The target is a bacterial DUF433 domain-containing protein.

Target sequence: MTQSQLEQQLLSLTPVEKAQAIQILTQTLQNETSGITKTPGVCGGAACIANTRIPVWVLVGYRRLKISDAELLKCYPTLTAIDLVNAWAYAAAYGEEIEQAIRDNEQG

Starting nanobody binder (both chains are numbered sequentially): QVQLVESGGGLVQAGGSLRLSCAASGFDDDSYIIAWFRRAPGKEREFVAAIIWKVGATYYADSVKGRFTISRDHAKNTVSLQMNSLRPEDTAVYYCAAKDLYNYNPRRESLYGYWGQGTRVTVSA

Predicted structure:
């Protein structure tokens, strides 16, 4: 989609549609700034480090195996320390989701 | 192409020691877990020990903790299993296996995509 096409679409929205679009975009930007995304078709939709296929539940699993953050960064050289901070924050906020994912993996 | 070759199996008396070796070649990087599994006569294959190659973290089955030690040698690209205080129930074919890091679980056999041919260990009473 070109910038001109995008502009035309946005300008054609009714006032209600514009308010809805702003709300959707605000939520999407907040998800982008959290560094954690759920993408259909990627690891069954599991929460992952943004722009990667590395699920938060996998990182939590390694942490339970006593792997330090420094060691994780060595194992996943594409990750940054901020990515791990985002993952731990996500796990703290959505602990039940992460726990369920780990239980499902242990059952096979 | 990835290859895993075990060596060091043999016959030993109970209470004795053996050191198994697994030569690993053909990996594109060092981001993998290498493990030992074993299959006793008439039994299913079971987890023995694993090491995360990059960082050296180790994990053991309860039945071997304190008796077996898994280690790595970066210069030789080998993983070793030092087996001390051997018992007749340790008699098995021992397999070296490798997996990637995209699932954390070092103990689950089905996650391992590369396997050696196995080396026989017999522990006599």
């Amino acid at each position: 989609m070109t910038q001109s096409q995008l502009e035309q679409q946005l300008l054609s929205l009714t006032p209600v549609e514009k308010a809805q679009a702003i709300q959707i975009l605000t939520q999407t930007l907040q998800n982008e700034t959290s560094g954690i995304t759920k993408t259909p078709g990627v690891c069954g939709g599991a929460a992952c480090i943004a722009n990667t296929r590395i699920p938060v539940w996998v990182l939590v699993g390694y942490r339970r195996l006593k792997i330090s953050d420094a060691e994780l960064l060595k194992c996943y050289p594409t990750l940054t320390a901020i990515d791990l901070v985002n993952a731990w924050a996500y796990a703290a906020a959505y602990g039940e989701e992460i726990e369920q994912a780990i239980r499902d993996n242990e059952q096979g | 192409q990835v290859q895993l070759v075990e060596s060091g199996g043999g016959l030993v008396q109970a209470g004795g020691s053996l050191r198994l070796s697994c030569a690993a070649s053909g990996f594109d990087d060092d981001s993998y877990i290498i493990a030992w599994f074993r299959r006793a006569p008439g039994k299913e294959r079971e987890f023995v020990a694993a090491i995360i190659w990059k960082v050296g973290a180790t994990y053991y089955a309860d039945s071997v903790k304190g008796r077996f030690t898994i280690s790595r040698d970066h210069a030789k690209n080998t993983v070793s299993l030092q087996m001390n205080s051997l018992r007749p129930e340790d008699t098995a074919v021992y397999y070296c296996a490798a997996k990637d890091l995209y699932n954390y679980n070092p103990r689950r056999e089905s996650l391992y995509g590369y396997w050696g041919q196995g080396t026989r260990v017999t522990v006599s009473a």

All structures and binding effects described here are computed predictions, not experimental measurements.

## Variant 1: position 105

The binder change p.Asn105Leu is predicted to be very damaging. In CDR3, the asparagine only grazes the target's own Asn105, whereas leucine rests against target Glu106. Binder Arg108 shifts from target Gly108 to Glu106, and binder Tyr59 and Asn103 lose hydrogen bonds to the target, which may outweigh the new contacts.

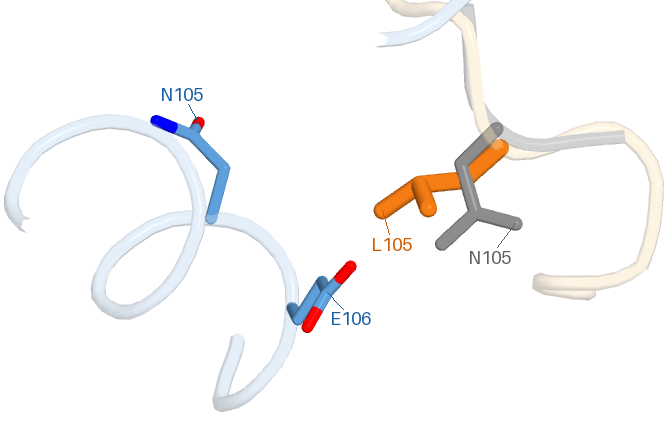
p.Asn105Leu beside target Asn105 and Glu106, with the old side chain gray, the new one orange and target residues blue. The close-ups each come from a single predicted structure, whose polar contacts are dashed; the text counts only contacts that most of the models share.

## Variant 2: position 54

With p.Lys54Ala, predicted binding is weaker. The long CDR2 lysine lies against target Lys74 and Cys75, but alanine reaches only Cys75. Binder Leu101 also loses its backbone hydrogen bond to target Tyr62, and contacts gained nearby apparently do not compensate.

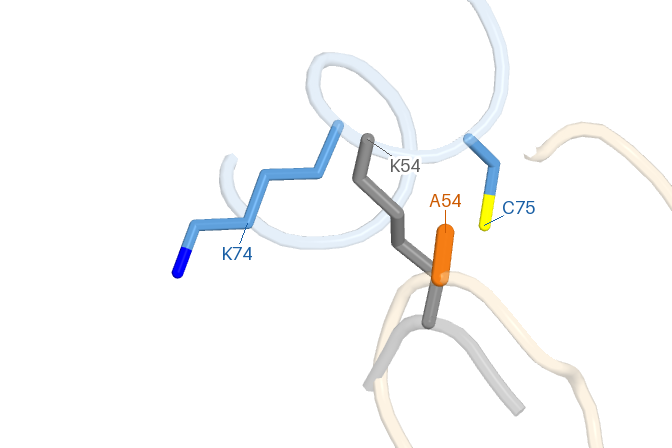
p.Lys54Ala beside target Lys74 and Cys75.

## Variant 3: position 28

The change p.Asp28Thr is predicted to be tolerated, leaving binding about the same. Neither residue at this CDR1 position makes lasting contact with the target, and the starting design is kept.

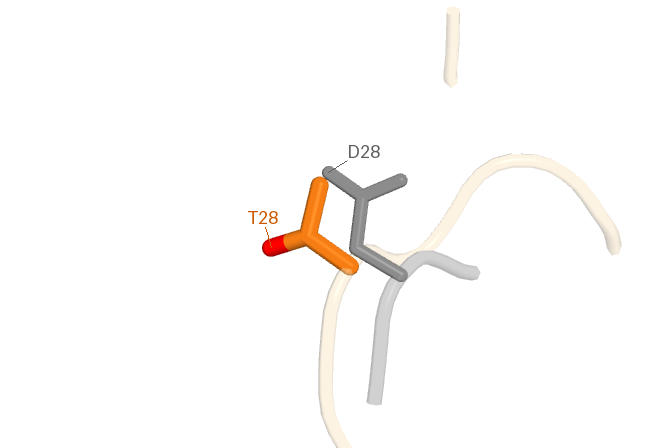
p.Asp28Thr, with no target residue close enough to draw.

## Variant 4: CDR2 and CDR3

Together, p.Ile52Asp, p.Tyr59Phe, p.Tyr104Leu and p.Arg107Tyr make predicted binding much weaker. The complex cannot be modelled reliably, so only the old contacts offer clues. Binder Ile52 touches target Tyr62 and Ile67, a nonpolar setting likely to disfavor aspartate. Binder Tyr59 hydrogen-bonds to the target Leu65 backbone, while binder Tyr104 covers target Trp57, Val58, Gly61, Tyr62 and Leu65.

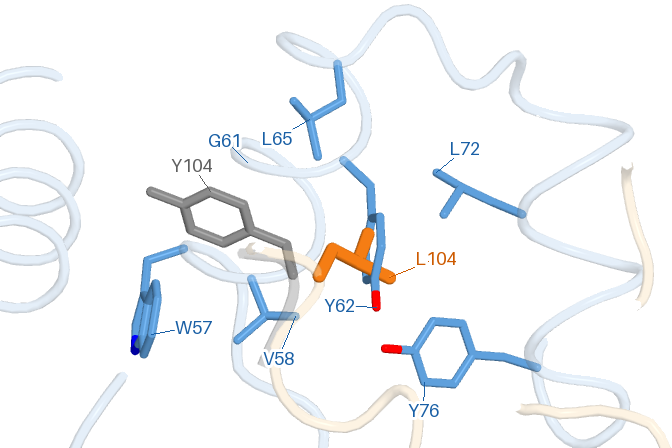
p.Tyr104Leu laid onto the earlier pose, near target Trp57, Gly61 and Tyr62.

## Variant 5: all three CDRs

The set p.Tyr32Phe, p.Ile52Leu, p.Tyr102Phe and p.Tyr104Phe is predicted to be damaging. Binder Phe104 keeps the tyrosine's packing and binder Phe102 reaches target Ile54, but binder residues 52 and 101 both let go of target Tyr62. That loosening may contribute, although no change is isolated.

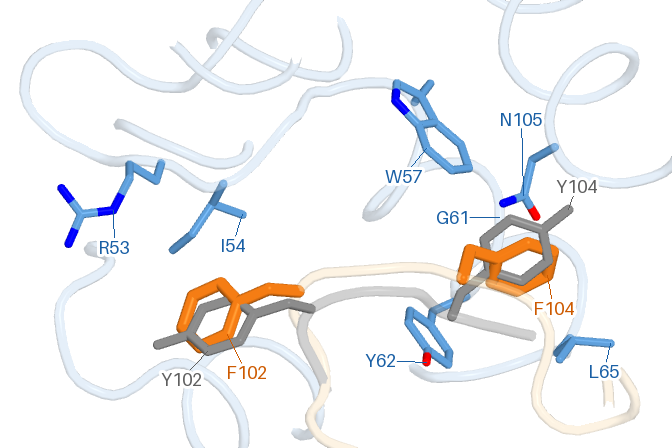
p.Tyr104Phe and p.Tyr102Phe near target Ile54, Trp57 and Tyr62.

## Variant 6: position 102

Predicted binding is stronger with p.Tyr102Asp. The CDR3 tyrosine only brushes target Val58 and Tyr76, and aspartate brushes Val58 alone, so the contacts do not explain the gain. This becomes the best design so far, and Asp102 is carried forward.

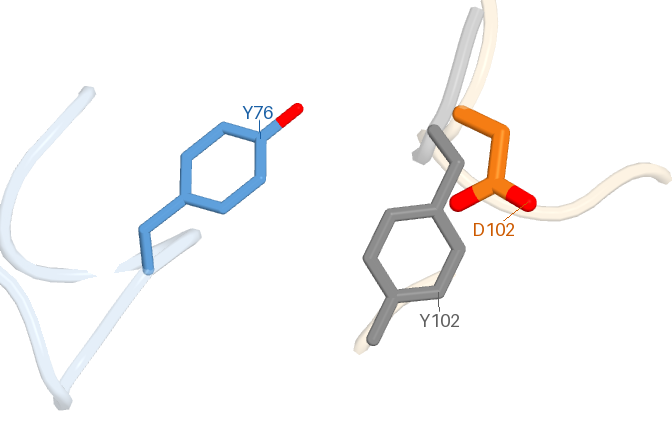
p.Tyr102Asp beside target Tyr76.

## Variant 7: position 105

On this new background, p.Asn105Leu is predicted to be very damaging. Leucine again meets target Glu106, where the asparagine has no steady contact, while binder Asn103 and Tyr104 lose their hydrogen bonds to target Asn105. The added packing seems to disturb its polar neighbors in this version of the loop.

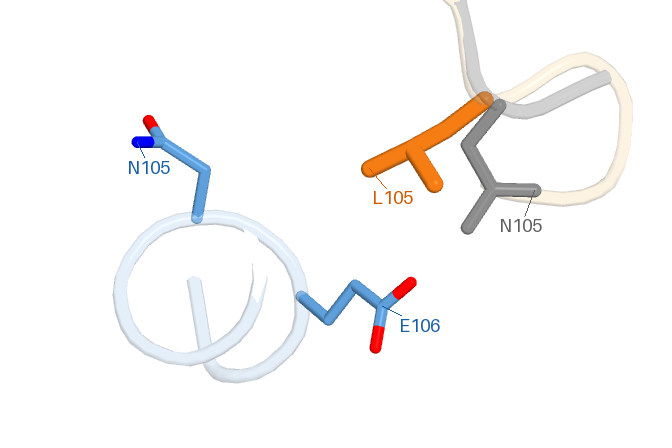
p.Asn105Leu beside target Asn105 and Glu106.

## Variant 8: CDR1 and CDR3

Combining p.Ser31Ala, p.Leu101Pro, p.Asn103Gly and p.Tyr104Phe leaves predicted binding far weaker, with no trustworthy placement of the binder. In the best design so far, the binder Leu101 backbone hydrogen-bonds to target Tyr62 and Tyr76, and binder Asn103 bonds to target Tyr62 and Asn105. Proline restricts a backbone and glycine loosens it, so either could upset this geometry.

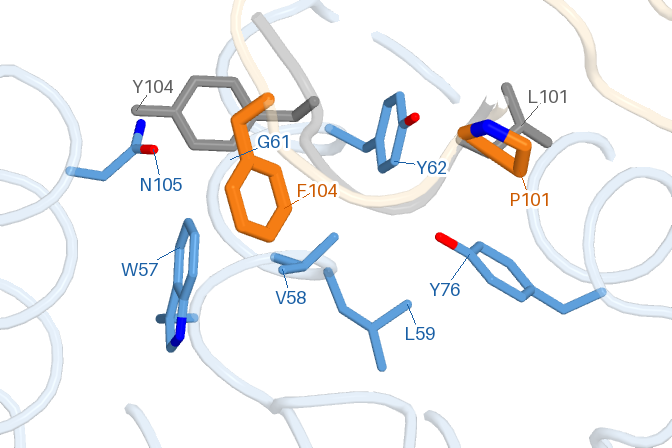
p.Tyr104Phe and p.Leu101Pro laid onto the earlier pose, near target Trp57, Tyr62 and Tyr76.

## Variant 9: CDR2 and CDR3

The changes p.Ile52Gly, p.Val55Arg, p.Tyr104Val and p.Arg108Asn are predicted to be severely damaging, and the new contacts are uncertain. Plausibly, shrinking binder residues 52 and 104 strips packing from target Tyr62, while arginine crowds the spot that binder Val55 occupies beside target Glu71, Lys74 and Cys75.

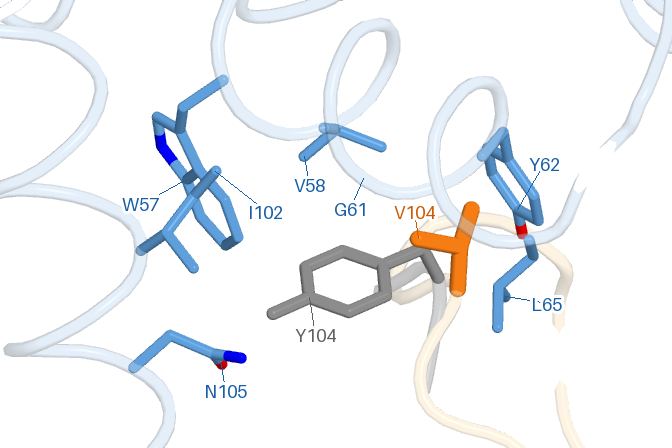
p.Tyr104Val laid onto the earlier pose, near target Trp57, Gly61 and Tyr62.

## Variant 10: CDR2 and CDR3

The combination of p.Lys54Ala, p.Asn105Leu, p.Arg107Val and p.Glu109Pro is predicted to be advantageous. Binder residue 54 trades target Lys74 for Cys75, and binder Ser31 gains a hydrogen bond to that cysteine's backbone. Binder Leu105 settles against target Asn105 and Glu106, now without costing its neighbors their hydrogen bonds.

The first two changes are each unfavorable alone, so context matters. Binder residues 107 and 109 make no lasting target contact before or after, but might reshape CDR3 to accommodate the leucine. All four changes are carried forward.

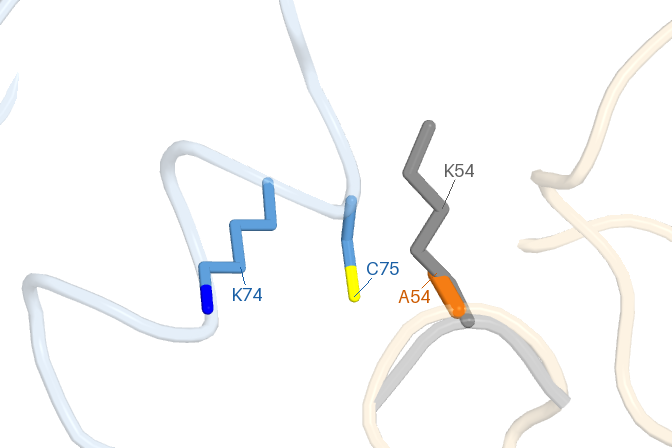
p.Lys54Ala beside target Lys74 and Cys75.

## Variant 11: all three CDRs

With p.Ile33Thr, p.Ala57Ser, p.Asp100Thr and p.Pro106Leu, predicted binding is stronger. Binder Leu106 makes a nonpolar contact with target Leu65, which the proline only skims, while binder Tyr104 gives up that contact. More faintly, binder Ser57 reaches target Glu71, and binder Thr100 replaces residue 33 in grazing target Tyr62. The leucine pairing may help, but the credit cannot be divided. All four changes join the best design so far.

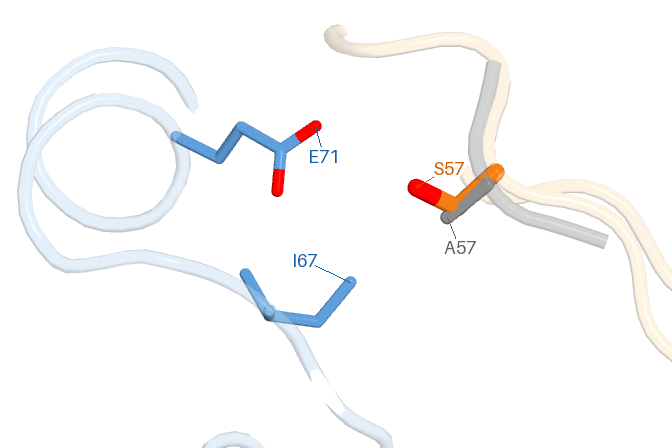
p.Ala57Ser beside target Ile67 and Glu71.

## Variant 12: CDR2 and CDR3

Introducing p.Ala54Arg, p.Val55Ile, p.Asp102Gly and p.Leu105Phe is predicted to be very damaging. Binder Arg54 gains a hydrogen bond to the target Lys74 backbone, and binder Ile55 extends to target Ile67. However, binder Asn103 and Tyr104 lose their hydrogen bonds at target Asn105 and Glu106, suggesting that this polar network matters more than extra CDR2 contact.

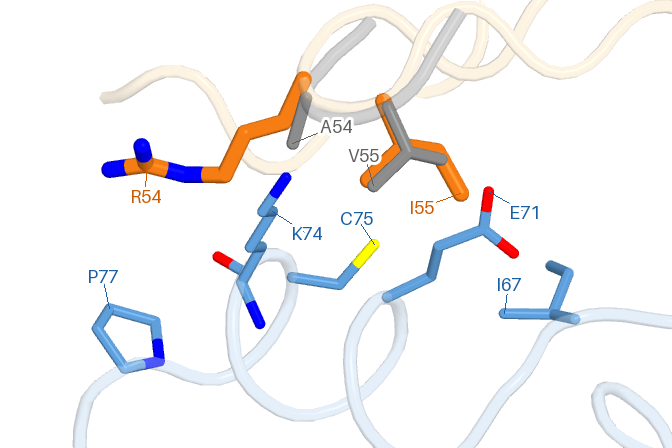
p.Val55Ile and p.Ala54Arg near target Ile67, Glu71, Lys74 and Cys75.

## Variant 13: CDR2 and CDR3

Predicted binding is much weaker after p.Ser57Lys, p.Tyr59Trp, p.Asn103Tyr and p.Tyr104Met, and no dependable complex emerges. The replaced Tyr59, Asn103 and Tyr104 supply hydrogen bonds to target Leu65, Asn105 and Glu106. Such bonds need precise distances and angles, which the replacements probably miss.

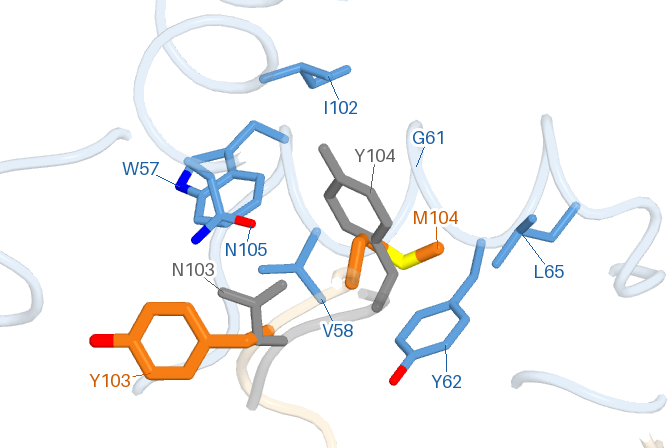
p.Tyr104Met and p.Asn103Tyr near target Trp57, Tyr62 and Asn105.

## Variant 14: CDR2 and CDR3

The set p.Ala54Phe, p.Ser57Asn, p.Leu101Trp and p.Asn103Asp is predicted to be strongly damaging, leaving the binding mode unresolved. Binder Ala54 and Leu101 both touch target Cys75, and the leucine also fits against target Tyr62 and Tyr76. Two large aromatic groups may overfill this space.

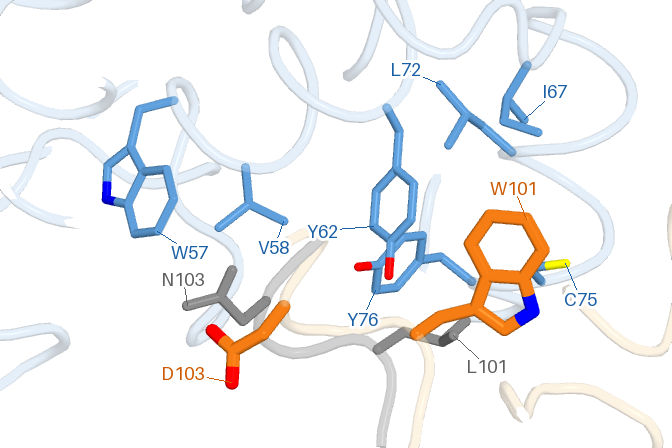
p.Leu101Trp and p.Asn103Asp near target Tyr62, Cys75 and Tyr76.

## Variant 15: position 104

On its own, p.Tyr104Ile makes predicted binding far weaker. Isoleucine still touches target Trp57, Gly61 and Tyr62 and adds Val58, but loses the tyrosine's packing and hydrogen bonds at target Asn105 and Glu106. Binder Arg108 also loses its bond to the target Asn105 backbone. A short, branched side chain apparently cannot bridge these two helical patches.

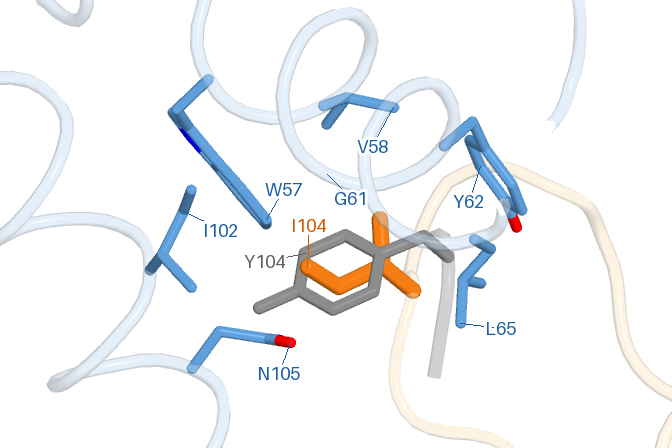
p.Tyr104Ile near target Trp57, Gly61, Tyr62 and Asn105.

## Variant 16: all three CDRs

Together, p.Ser31Val, p.Ala54Leu, p.Leu101Met and p.Asn103Leu are predicted to be very damaging. No reliable structure is available to show why. Nonpolar replacements for binder Ser31 and Asn103 cannot reproduce their side-chain hydrogen bonds to target Cys75 and Asn105, respectively, which is one possible cause.

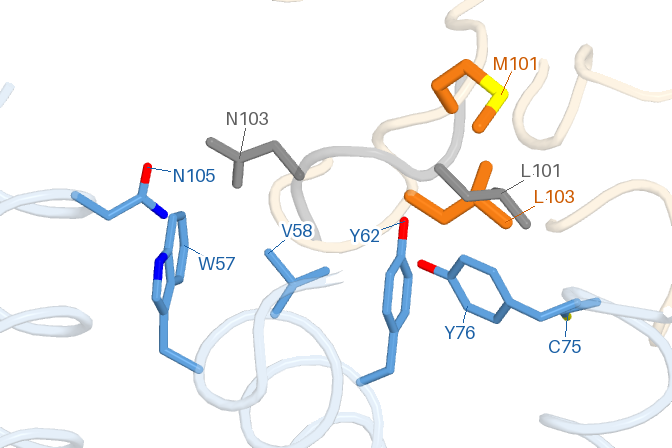
p.Leu101Met and p.Asn103Leu laid onto the earlier pose, near target Tyr62, Cys75 and Asn105.

## Variant 17: CDR3

With p.Thr100Trp, p.Tyr104His, p.Leu105Thr and p.Arg108Asn, predicted binding is much weaker and the binder's placement is uncertain. Binder Tyr104, Leu105 and Arg108 all converge on target Asn105 and Glu106, and their shorter replacements may fail to reach.

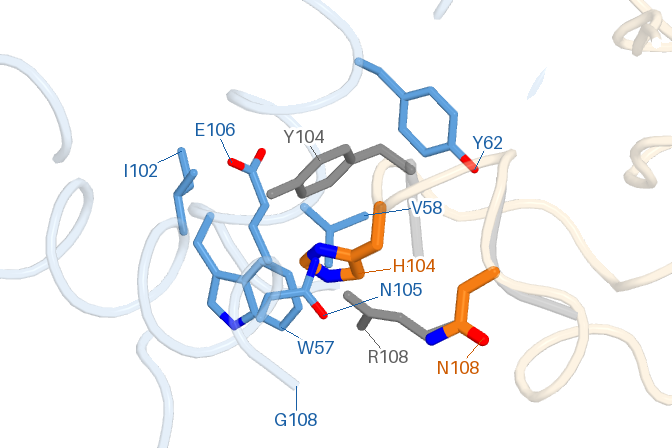
p.Tyr104His and p.Arg108Asn laid onto the earlier pose, near target Trp57, Asn105 and Glu106.

## Variant 18: position 104

The single change p.Tyr104Phe is predicted to be damaging, though less so than isoleucine. The ring stays against target Trp57, Gly61 and Tyr62 and picks up Ile102, but without the hydroxyl, the hydrogen bonds to target Asn105 and Glu106 disappear. The comparison suggests that ring and hydroxyl both contribute.

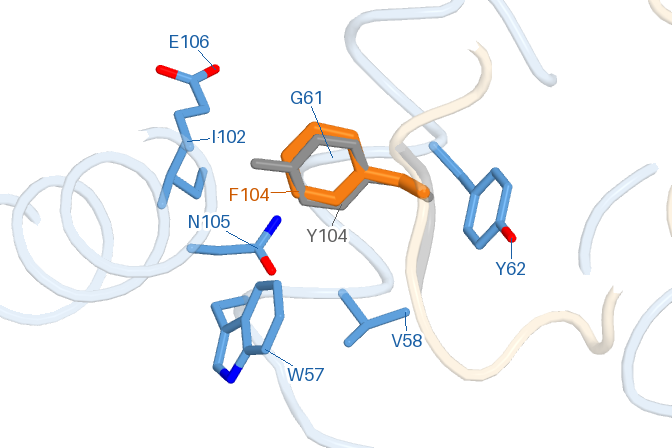
p.Tyr104Phe near target Trp57, Tyr62, Asn105 and Glu106.

## The overall best design

Variant 11 is the overall best, with a confidently modelled interface and much stronger predicted binding than the start. It carries p.Ile33Thr, p.Lys54Ala, p.Ala57Ser, p.Asp100Thr, p.Tyr102Asp, p.Asn105Leu, p.Pro106Leu, p.Arg107Val and p.Glu109Pro.

Final sequence: QVQLVESGGGLVQAGGSLRLSCAASGFDDDSYTIAWFRRAPGKEREFVAAIIWAVGSTYYADSVKGRFTISRDHAKNTVSLQMNSLRPEDTAVYYCAAKTLDNYLLVRPSLYGYWGQGTRVTVSA

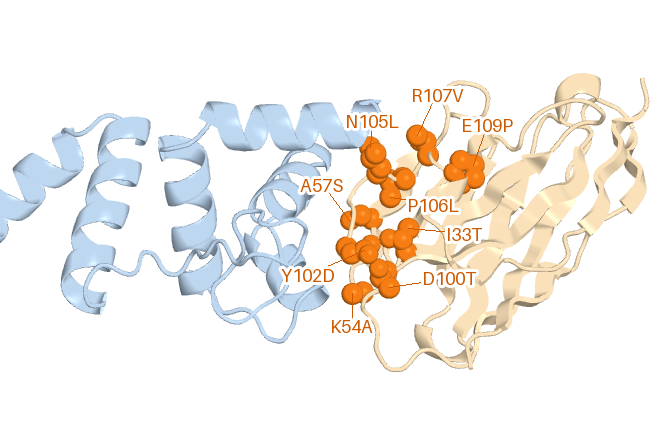
The final complex, with the target pale blue, the binder pale orange and side chains that differ from the start as orange spheres.

## What this target wants

The predictions most clearly favor tyrosine at binder position 104, with its ring against target Trp57, Gly61 and Tyr62 and its hydroxyl available to target Asn105 and Glu106. Binder Asn103 and Arg108 complete that polar network, while binder Ser31 and Tyr59 hydrogen-bond to the target backbone at Cys75 and Leu65.

On evidence mostly from combined changes, the predictions also favor modest nonpolar side chains: binder Ile52, Val55 and Leu101 across the target surface around Tyr62, Ile67 and Cys75, and binder Leu106 against target Leu65. At peripheral binder position 102, aspartate is preferred to tyrosine. Binder Ala54 and Leu105 are favored only as a group with Val107 and Pro109.

The predictions argue against shrinking binder residue 104 or removing its hydroxyl and, more tentatively, against placing charge at binder position 52, crowding target Cys75, or gaining packing at the cost of hydrogen bonds to target Asn105 and Glu106.